Scientist: What surface of the target does this nanobody cover?

Colleague: The target is a DUF1488 family protein from Notoacmeibacter, possibly just one domain of it, and the patch combines a short piece of strand with helices and loops. Every structure and binding effect we discuss is computed, not measured.

Scientist: Here is the target: MTVAGQADELLLTETSEGFIFRMEEGGHRMMVTIAWDALITLGAPMDPDRQRQFVRRRIPAFKMIARAPEFKNDRLRGRLRLSRRHMIALADSYD

And here is the starting binder: QVQLQESGGGLVQPGGSLRLSCAASGTTVSSNYVGWYRQAPGKERELVASINPSNYARYAESVEGRFTISRDNVKNTLYLQMNSLKPEDTAMYYCRDWTTKSWGQGTQVTVSS

Modelled complex:
């Protein structure tokens, strides 16, 4: 039984800018940063110790957002930063 | 070696004010995720206020409007201004730096008539 998937999951990293995870899209690897202000907008717990699980549970949604057409150039650069304005735009499209 | 040292606690009457300080060394609190916890006897430690690396402050509902978290980059010090203090605010207050995973030793705040 292989553990290759564990290495990718262990790369959810806390930084001074927010949480970073890696994903693949169309054969390209990219880094996605979830900025601190985005987490506040999403209603993340104020306790940073609880924020890791909050982010981990939402990685599938962040991957879906990262695949959106407006981020094509970010995907080509291999880096995407999701900020408060991105979360506000997403919230406005939900009912 | 990271060290966090709280000060400014004491005995105060209800409605009074105190300012807690957390002096840091071995780290720079201005860009870190930092905050204040408190623990009353027999209760679990609770997060009271936090300020993230982007300088965004958040507060527990029980203290919002009365407490203000701030920091001074020159003095490398985190502050908690506590106004309109209530007996329920009586607790040991701890400085927390989540970036370095560090705790202070605590300073006692007692609000009593």

Numbering runs sequentially along each chain, without an antibody scheme. Each round is compared with the incumbent, the best design so far. First, is S50G, in the binder's CDR2 loop, tolerated without loss of affinity?

Colleague: No, predicted affinity falls. Neither the starting design nor this variant can be placed reliably on the target, so contacts cannot explain the loss.

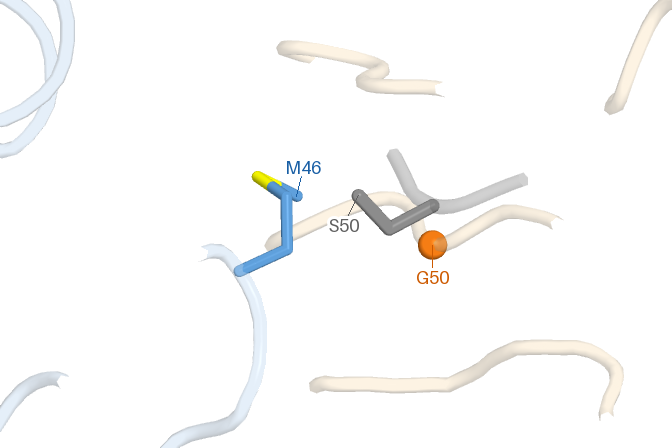
S50G near target M46, with the old side chain in gray, the new one in orange and the target's residues in blue. Here and below, any dashes link polar atoms that lie close in one sampled model; the text follows the consensus of the predictions, so the two can differ.

Scientist: Compare P53I, also in CDR2, with the incumbent. Which binds more tightly?

Colleague: Neither; the predictions look about equivalent. The isoleucine rests against target E14, but that brings no clear advantage, so the proline stays.

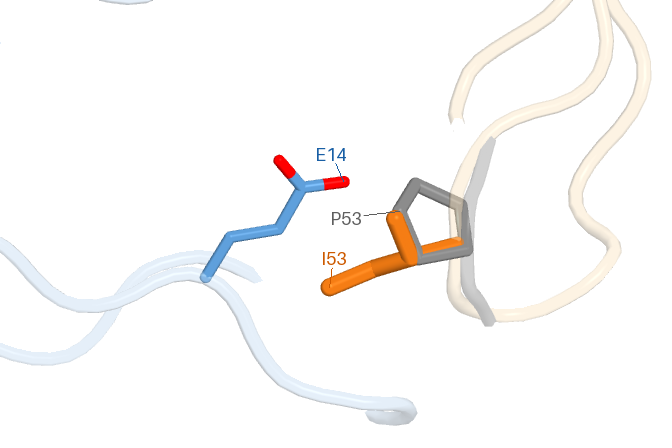
P53I and target E14, with the old binder laid onto the new pose.

Scientist: Should S54F, next door, be considered a gain-of-binding mutation?

Colleague: Yes, it gains predicted binding. Where the serine design has no dependable placement, the phenylalanine lies across target E14, T15 and S16, where a strand runs into a loop. Its broad ring probably buries surface that serine cannot reach. S54F becomes the incumbent.

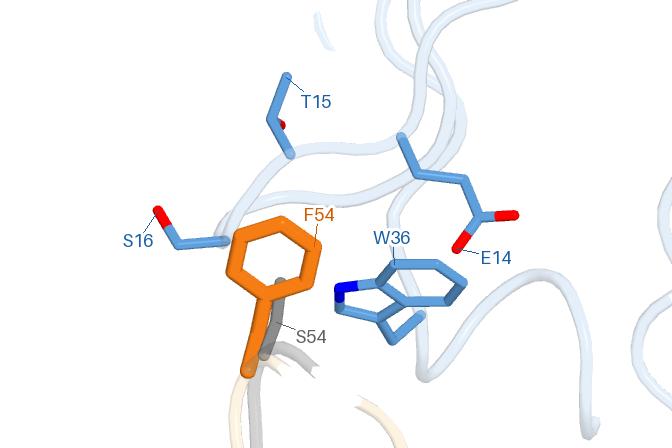
S54F with target E14, T15, S16 and W36, the old binder laid onto the new pose.

Scientist: Is N52I, in the same loop, harmful or helpful?

Colleague: Very harmful, by the prediction. The asparagine only grazes target W36, yet with isoleucine the binding arrangement becomes uncertain. So slight a contact hardly explains this; perhaps the polar side chain helps shape CDR2.

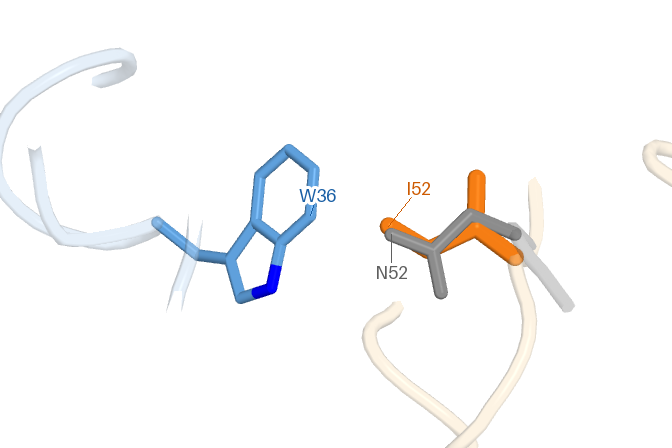
N52I near target W36, with the variant laid onto the earlier design's pose.

Scientist: Briefly, what is the expected effect of Y56E, further along CDR2?

Colleague: It is expected to diminish binding sharply. The tyrosine sits against W36 and I40 on a target helix and hydrogen-bonds to the backbone of D37. The glutamate variant has no trustworthy placement, plausibly because it removes a ring from hydrophobic neighbors and brings negative charge near D37.

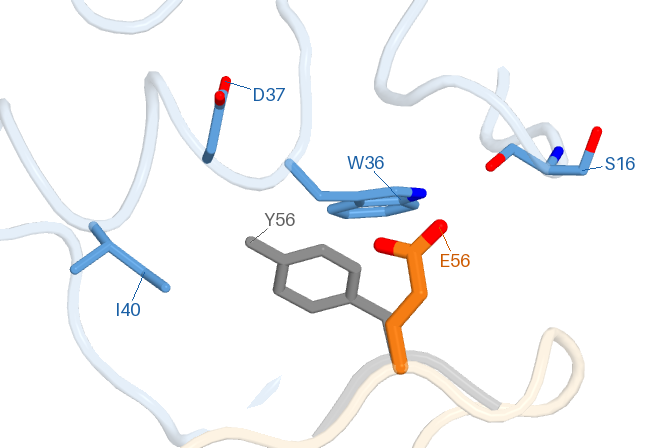
Y56E with target W36, D37 and I40, the variant laid onto the earlier design's pose.

Scientist: Does S50R bind less well than the incumbent?

Colleague: Yes, less well in the model. The serine just brushes target M46, and with arginine the complex is no longer well defined. A long, charged side chain may be hard to accommodate here, although glycine's result suggests that smallness alone is not enough.

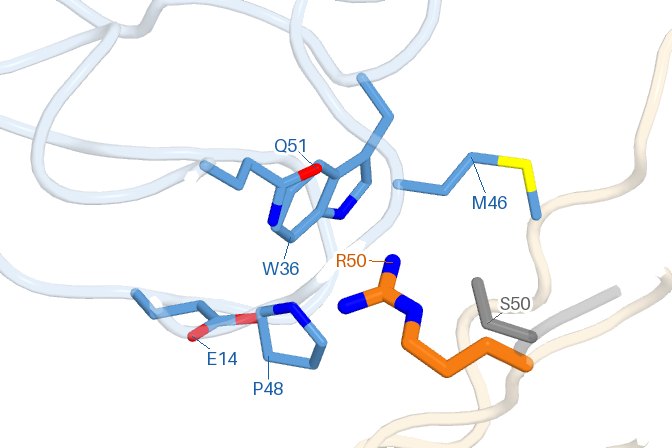
S50R with target W36, M46, P48 and Q51.

Scientist: Is R58Y, toward the end of CDR2, tolerated without loss of affinity?

Colleague: No, computed affinity drops. The arginine lies along target I40 and M46 and hydrogen-bonds to the backbone of A44. The tyrosine variant cannot be positioned with confidence, so it is unclear what, if anything, replaces those contacts.

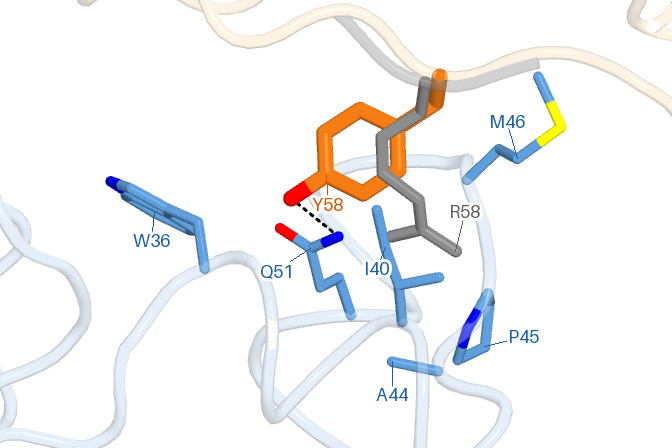
R58Y with target I40, A44, M46 and Q51.

Scientist: Which binds more tightly, R58F or the incumbent?

Colleague: R58F is predicted to, and it takes over. Phenylalanine gives up the bond to A44 but keeps I40 and M46 and reaches target Q51. Elsewhere, binder S50 now presses against M46 and hydrogen-bonds to its backbone, and binder F54 gains target W36, while binder Y56 loses I40. A nonpolar ring seems to suit this greasy spot. Tyrosine differs only by a hydroxyl, which may lack room or a partner.

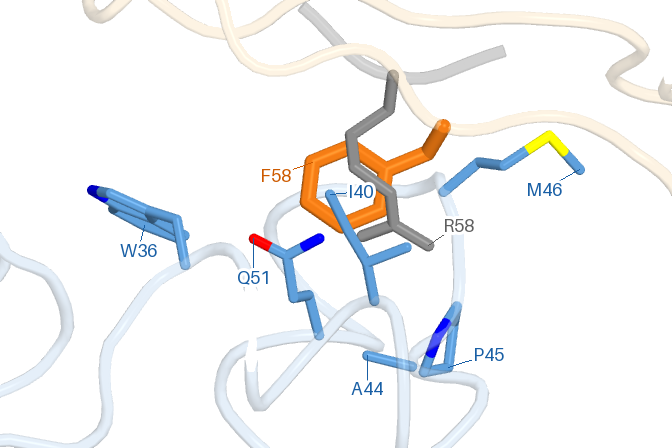
R58F with target I40, A44, M46 and Q51.

Scientist: Does F54G count as a gain-of-binding mutation?

Colleague: No, it loses a great deal of predicted binding. The ring covers target T15, S16 and W36 in the incumbent, and without it no convincing arrangement emerges. Together with the serine result, this suggests that bulk matters here. Glycine may also loosen the loop.

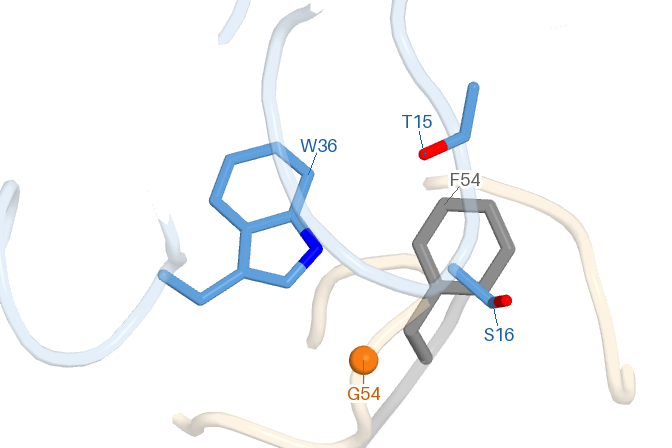
F54G with target T15, S16 and W36.

Scientist: Does Y56F harm or help?

Colleague: It helps, according to the prediction, and is carried forward. The tyrosine now leans only on target W36, whereas phenylalanine meets W36, D37 and I40. In CDR3, binder W98 gains a hydrogen bond to target D47, though binder S50 loses its packing against M46. Dropping the hydroxyl may let the ring settle more fully against the helix.

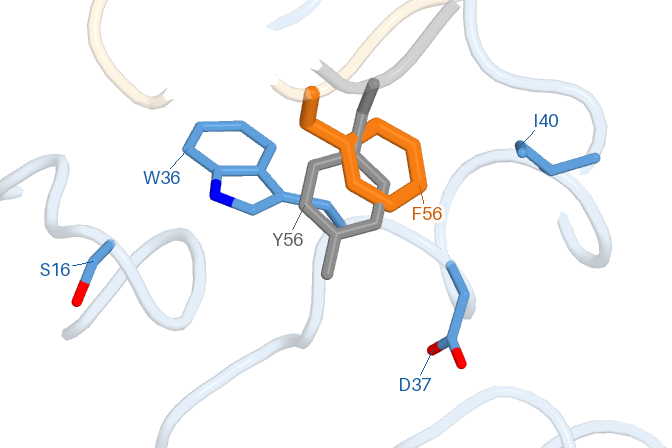
Y56F with target S16, W36, D37 and I40.

Scientist: What effect on binding is expected from Y33W, in CDR1?

Colleague: It is expected to enhance binding, making it the new incumbent. The tyrosine touches target P48 and hydrogen-bonds to Q51. Tryptophan forgoes that bond but spreads over D47, P48 and Q51, while binder W98 trades its hydrogen bond to D47 for packing. Proline stacks well against aromatic rings, and the wider coverage probably outweighs the lost bonds.

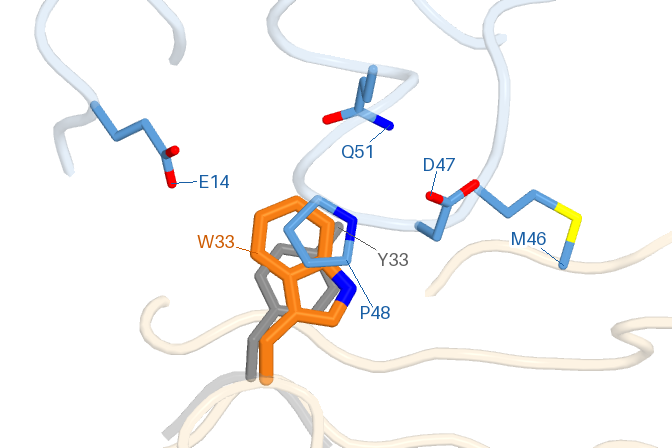
Y33W with target D47, P48 and Q51.

Scientist: Does F58I bind less well than the incumbent?

Colleague: Yes, far less well, the model says. Phenylalanine spans target I40, M46 and Q51, but the isoleucine variant finds no reliable fit. Both are hydrophobic, so the ring's flat shape and reach are likely what count.

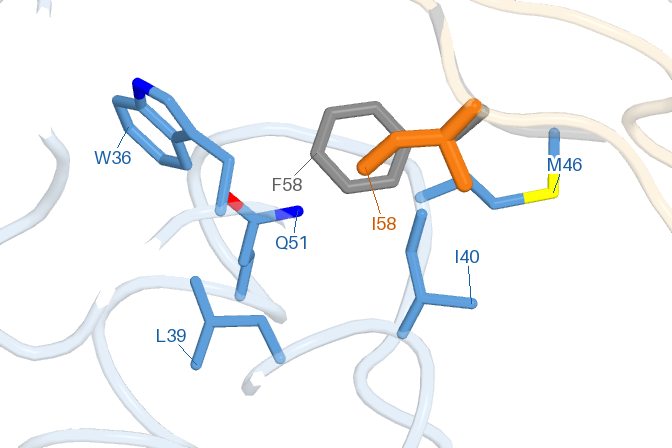
F58I with target I40, M46 and Q51.

Scientist: Is N52L tolerated without loss of affinity?

Colleague: No, predicted affinity falls steeply. As with isoleucine, replacing an asparagine that merely skims target W36 leaves the placement in doubt. The contacts again offer little explanation, but two aliphatic replacements now point to some role for asparagine in the loop itself.

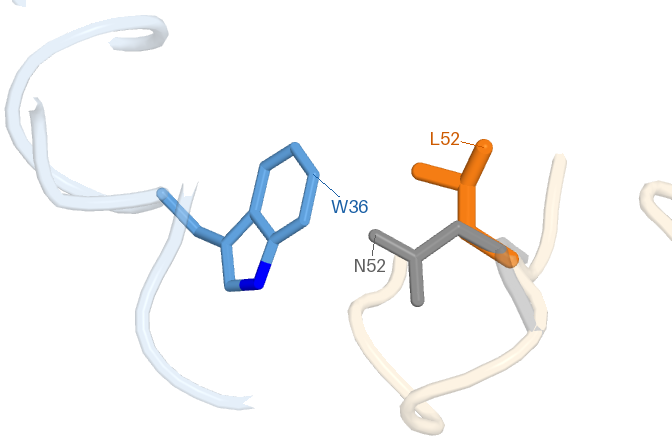
N52L near target W36, with the variant laid onto the earlier design's pose.

Scientist: Between F58Q and the incumbent, which binds more tightly?

Colleague: The incumbent, by a wide predicted margin. Glutamine keeps target M46 and hydrogen-bonds to Q51, but loses I40. Binder W33 and the binder's framework residue L47 both come away from target D47, and S50 loses its bond to the M46 backbone. Binder W98 regains its hydrogen bond to D47, yet the new polar contacts apparently cannot make up for those losses.

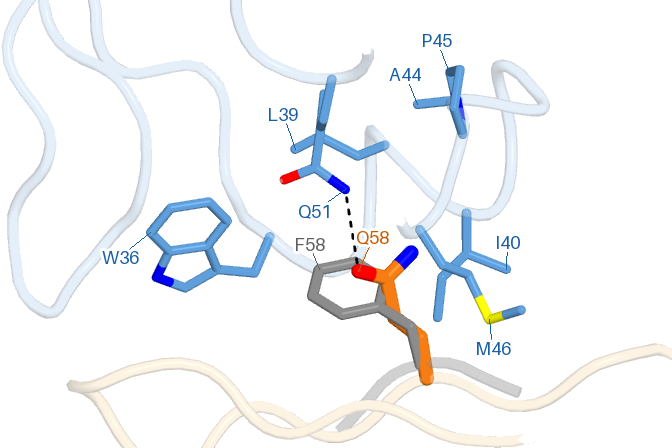
F58Q with target I40, M46 and Q51.

Scientist: Would you class F58A as a gain-of-binding mutation?

Colleague: No, it loses binding in the prediction. Alanine retains target M46 but is too short for I40 and Q51. The loss is milder than with isoleucine or glutamine, so a gap may cost less than an ill-fitting side chain.

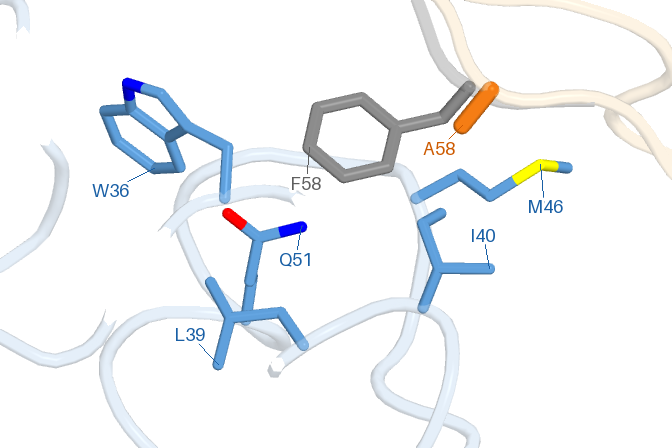
F58A with target I40, M46 and Q51.

Scientist: Is S50L harmful or helpful?

Colleague: Strongly harmful, as modelled. Leucine nestles against target M46 and P48, but the serine's hydrogen bond to the M46 backbone is gone. Binder W33 picks up target E14 and W36, including a hydrogen bond to E14, and both it and binder W98 leave D47. The added bulk seems to shift the interface. Glycine, arginine and leucine all lack the small hydroxyl that appears to suit this position.

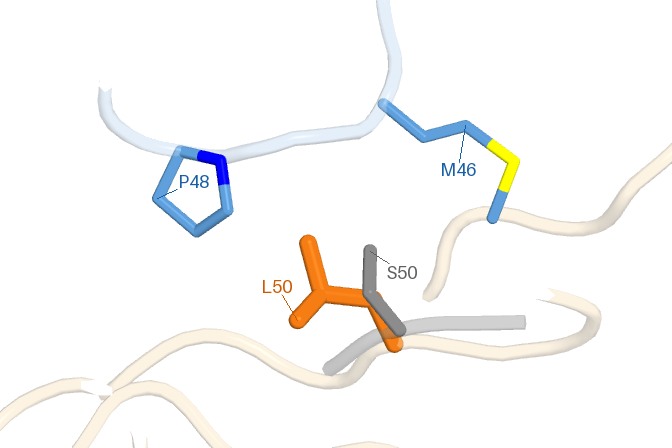
S50L with target M46 and P48.

Scientist: In short, what should we expect from Y59A, at the edge of CDR2?

Colleague: It is expected to have essentially no effect. Tyrosine and alanine both make only glancing contact with target M46, so this ring seems to contribute little. The incumbent keeps its tyrosine.

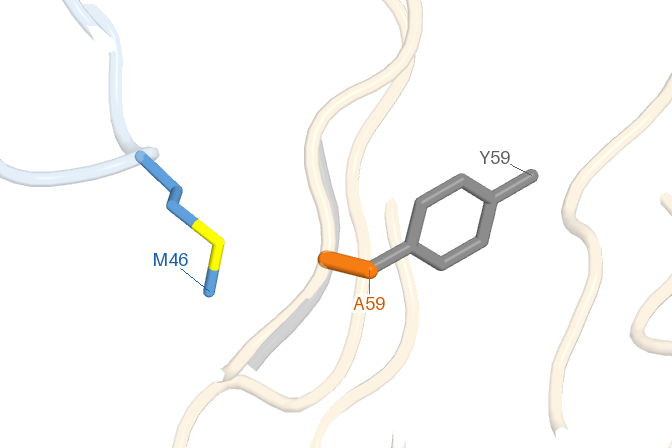
Y59A near target M46.

Scientist: Does F58L bind less well than the incumbent?

Colleague: Yes, its predicted binding is much weaker. The ring's hold on target I40, M46 and Q51 gives way to an uncertain placement. Like isoleucine, leucine is greasy but branched, and probably cannot fill the space as a flat ring does.

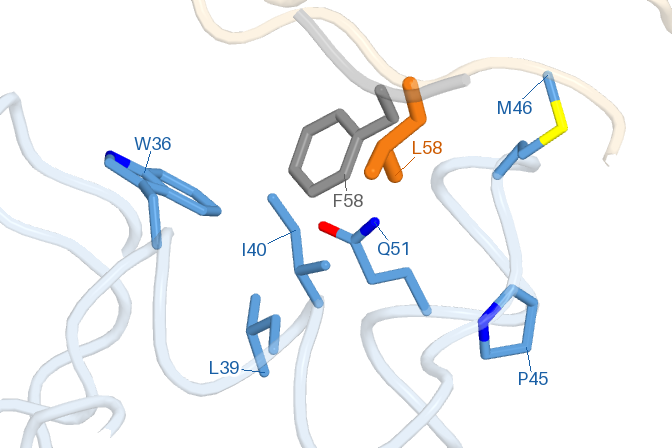
F58L with target I40, M46 and Q51.

Scientist: Which design comes out best overall?

Colleague: The one carrying Y33W+S54F+Y56F+R58F. It is predicted to bind far better than the start, and its interface is modelled with confidence. Its sequence is: QVQLQESGGGLVQPGGSLRLSCAASGTTVSSNWVGWYRQAPGKERELVASINPFNFAFYAESVEGRFTISRDNVKNTLYLQMNSLKPEDTAMYYCRDWTTKSWGQGTQVTVSS

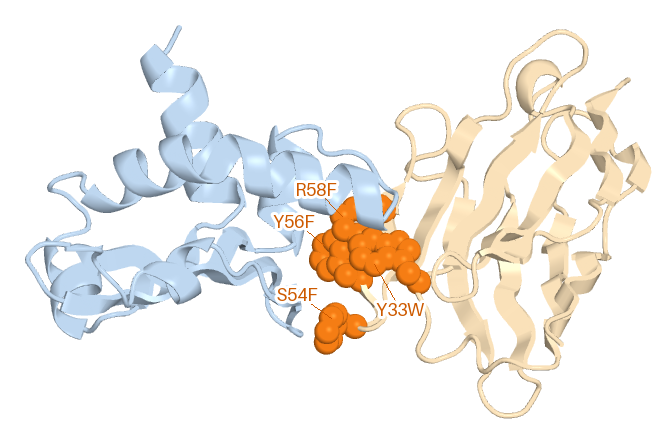
The whole final complex, with the target in pale blue, the binder in pale orange and the side chains that differ from the start as orange spheres.

Scientist: So what does this target want from a binder?

Colleague: The predictions favor aromatic rings across the patch, with three phenylalanines in CDR2. Binder F54 covers target E14, T15, S16 and W36; F56 lies on the helix at W36, D37 and I40; and F58 bridges I40, M46 and Q51. From CDR1, tryptophan at binder position 33 covers target D47, P48 and Q51. Two unchanged binder residues complete the interface, though neither is tested by mutation: W98 against D47 and P48, and L47 against M46 and D47.

Among these rings, the predictions favor two small polar residues on the binder: S50, which bonds to the target's M46 backbone, and N52, whose role remains unexplained. Positions 53 and 59 tolerate the one substitution tried at each. The models argue against glycine or bulky side chains at 50, aliphatic replacements at 52, losing the ring at 54 and negative charge at 56. At 58 they prefer phenylalanine to every alternative tried, even tyrosine.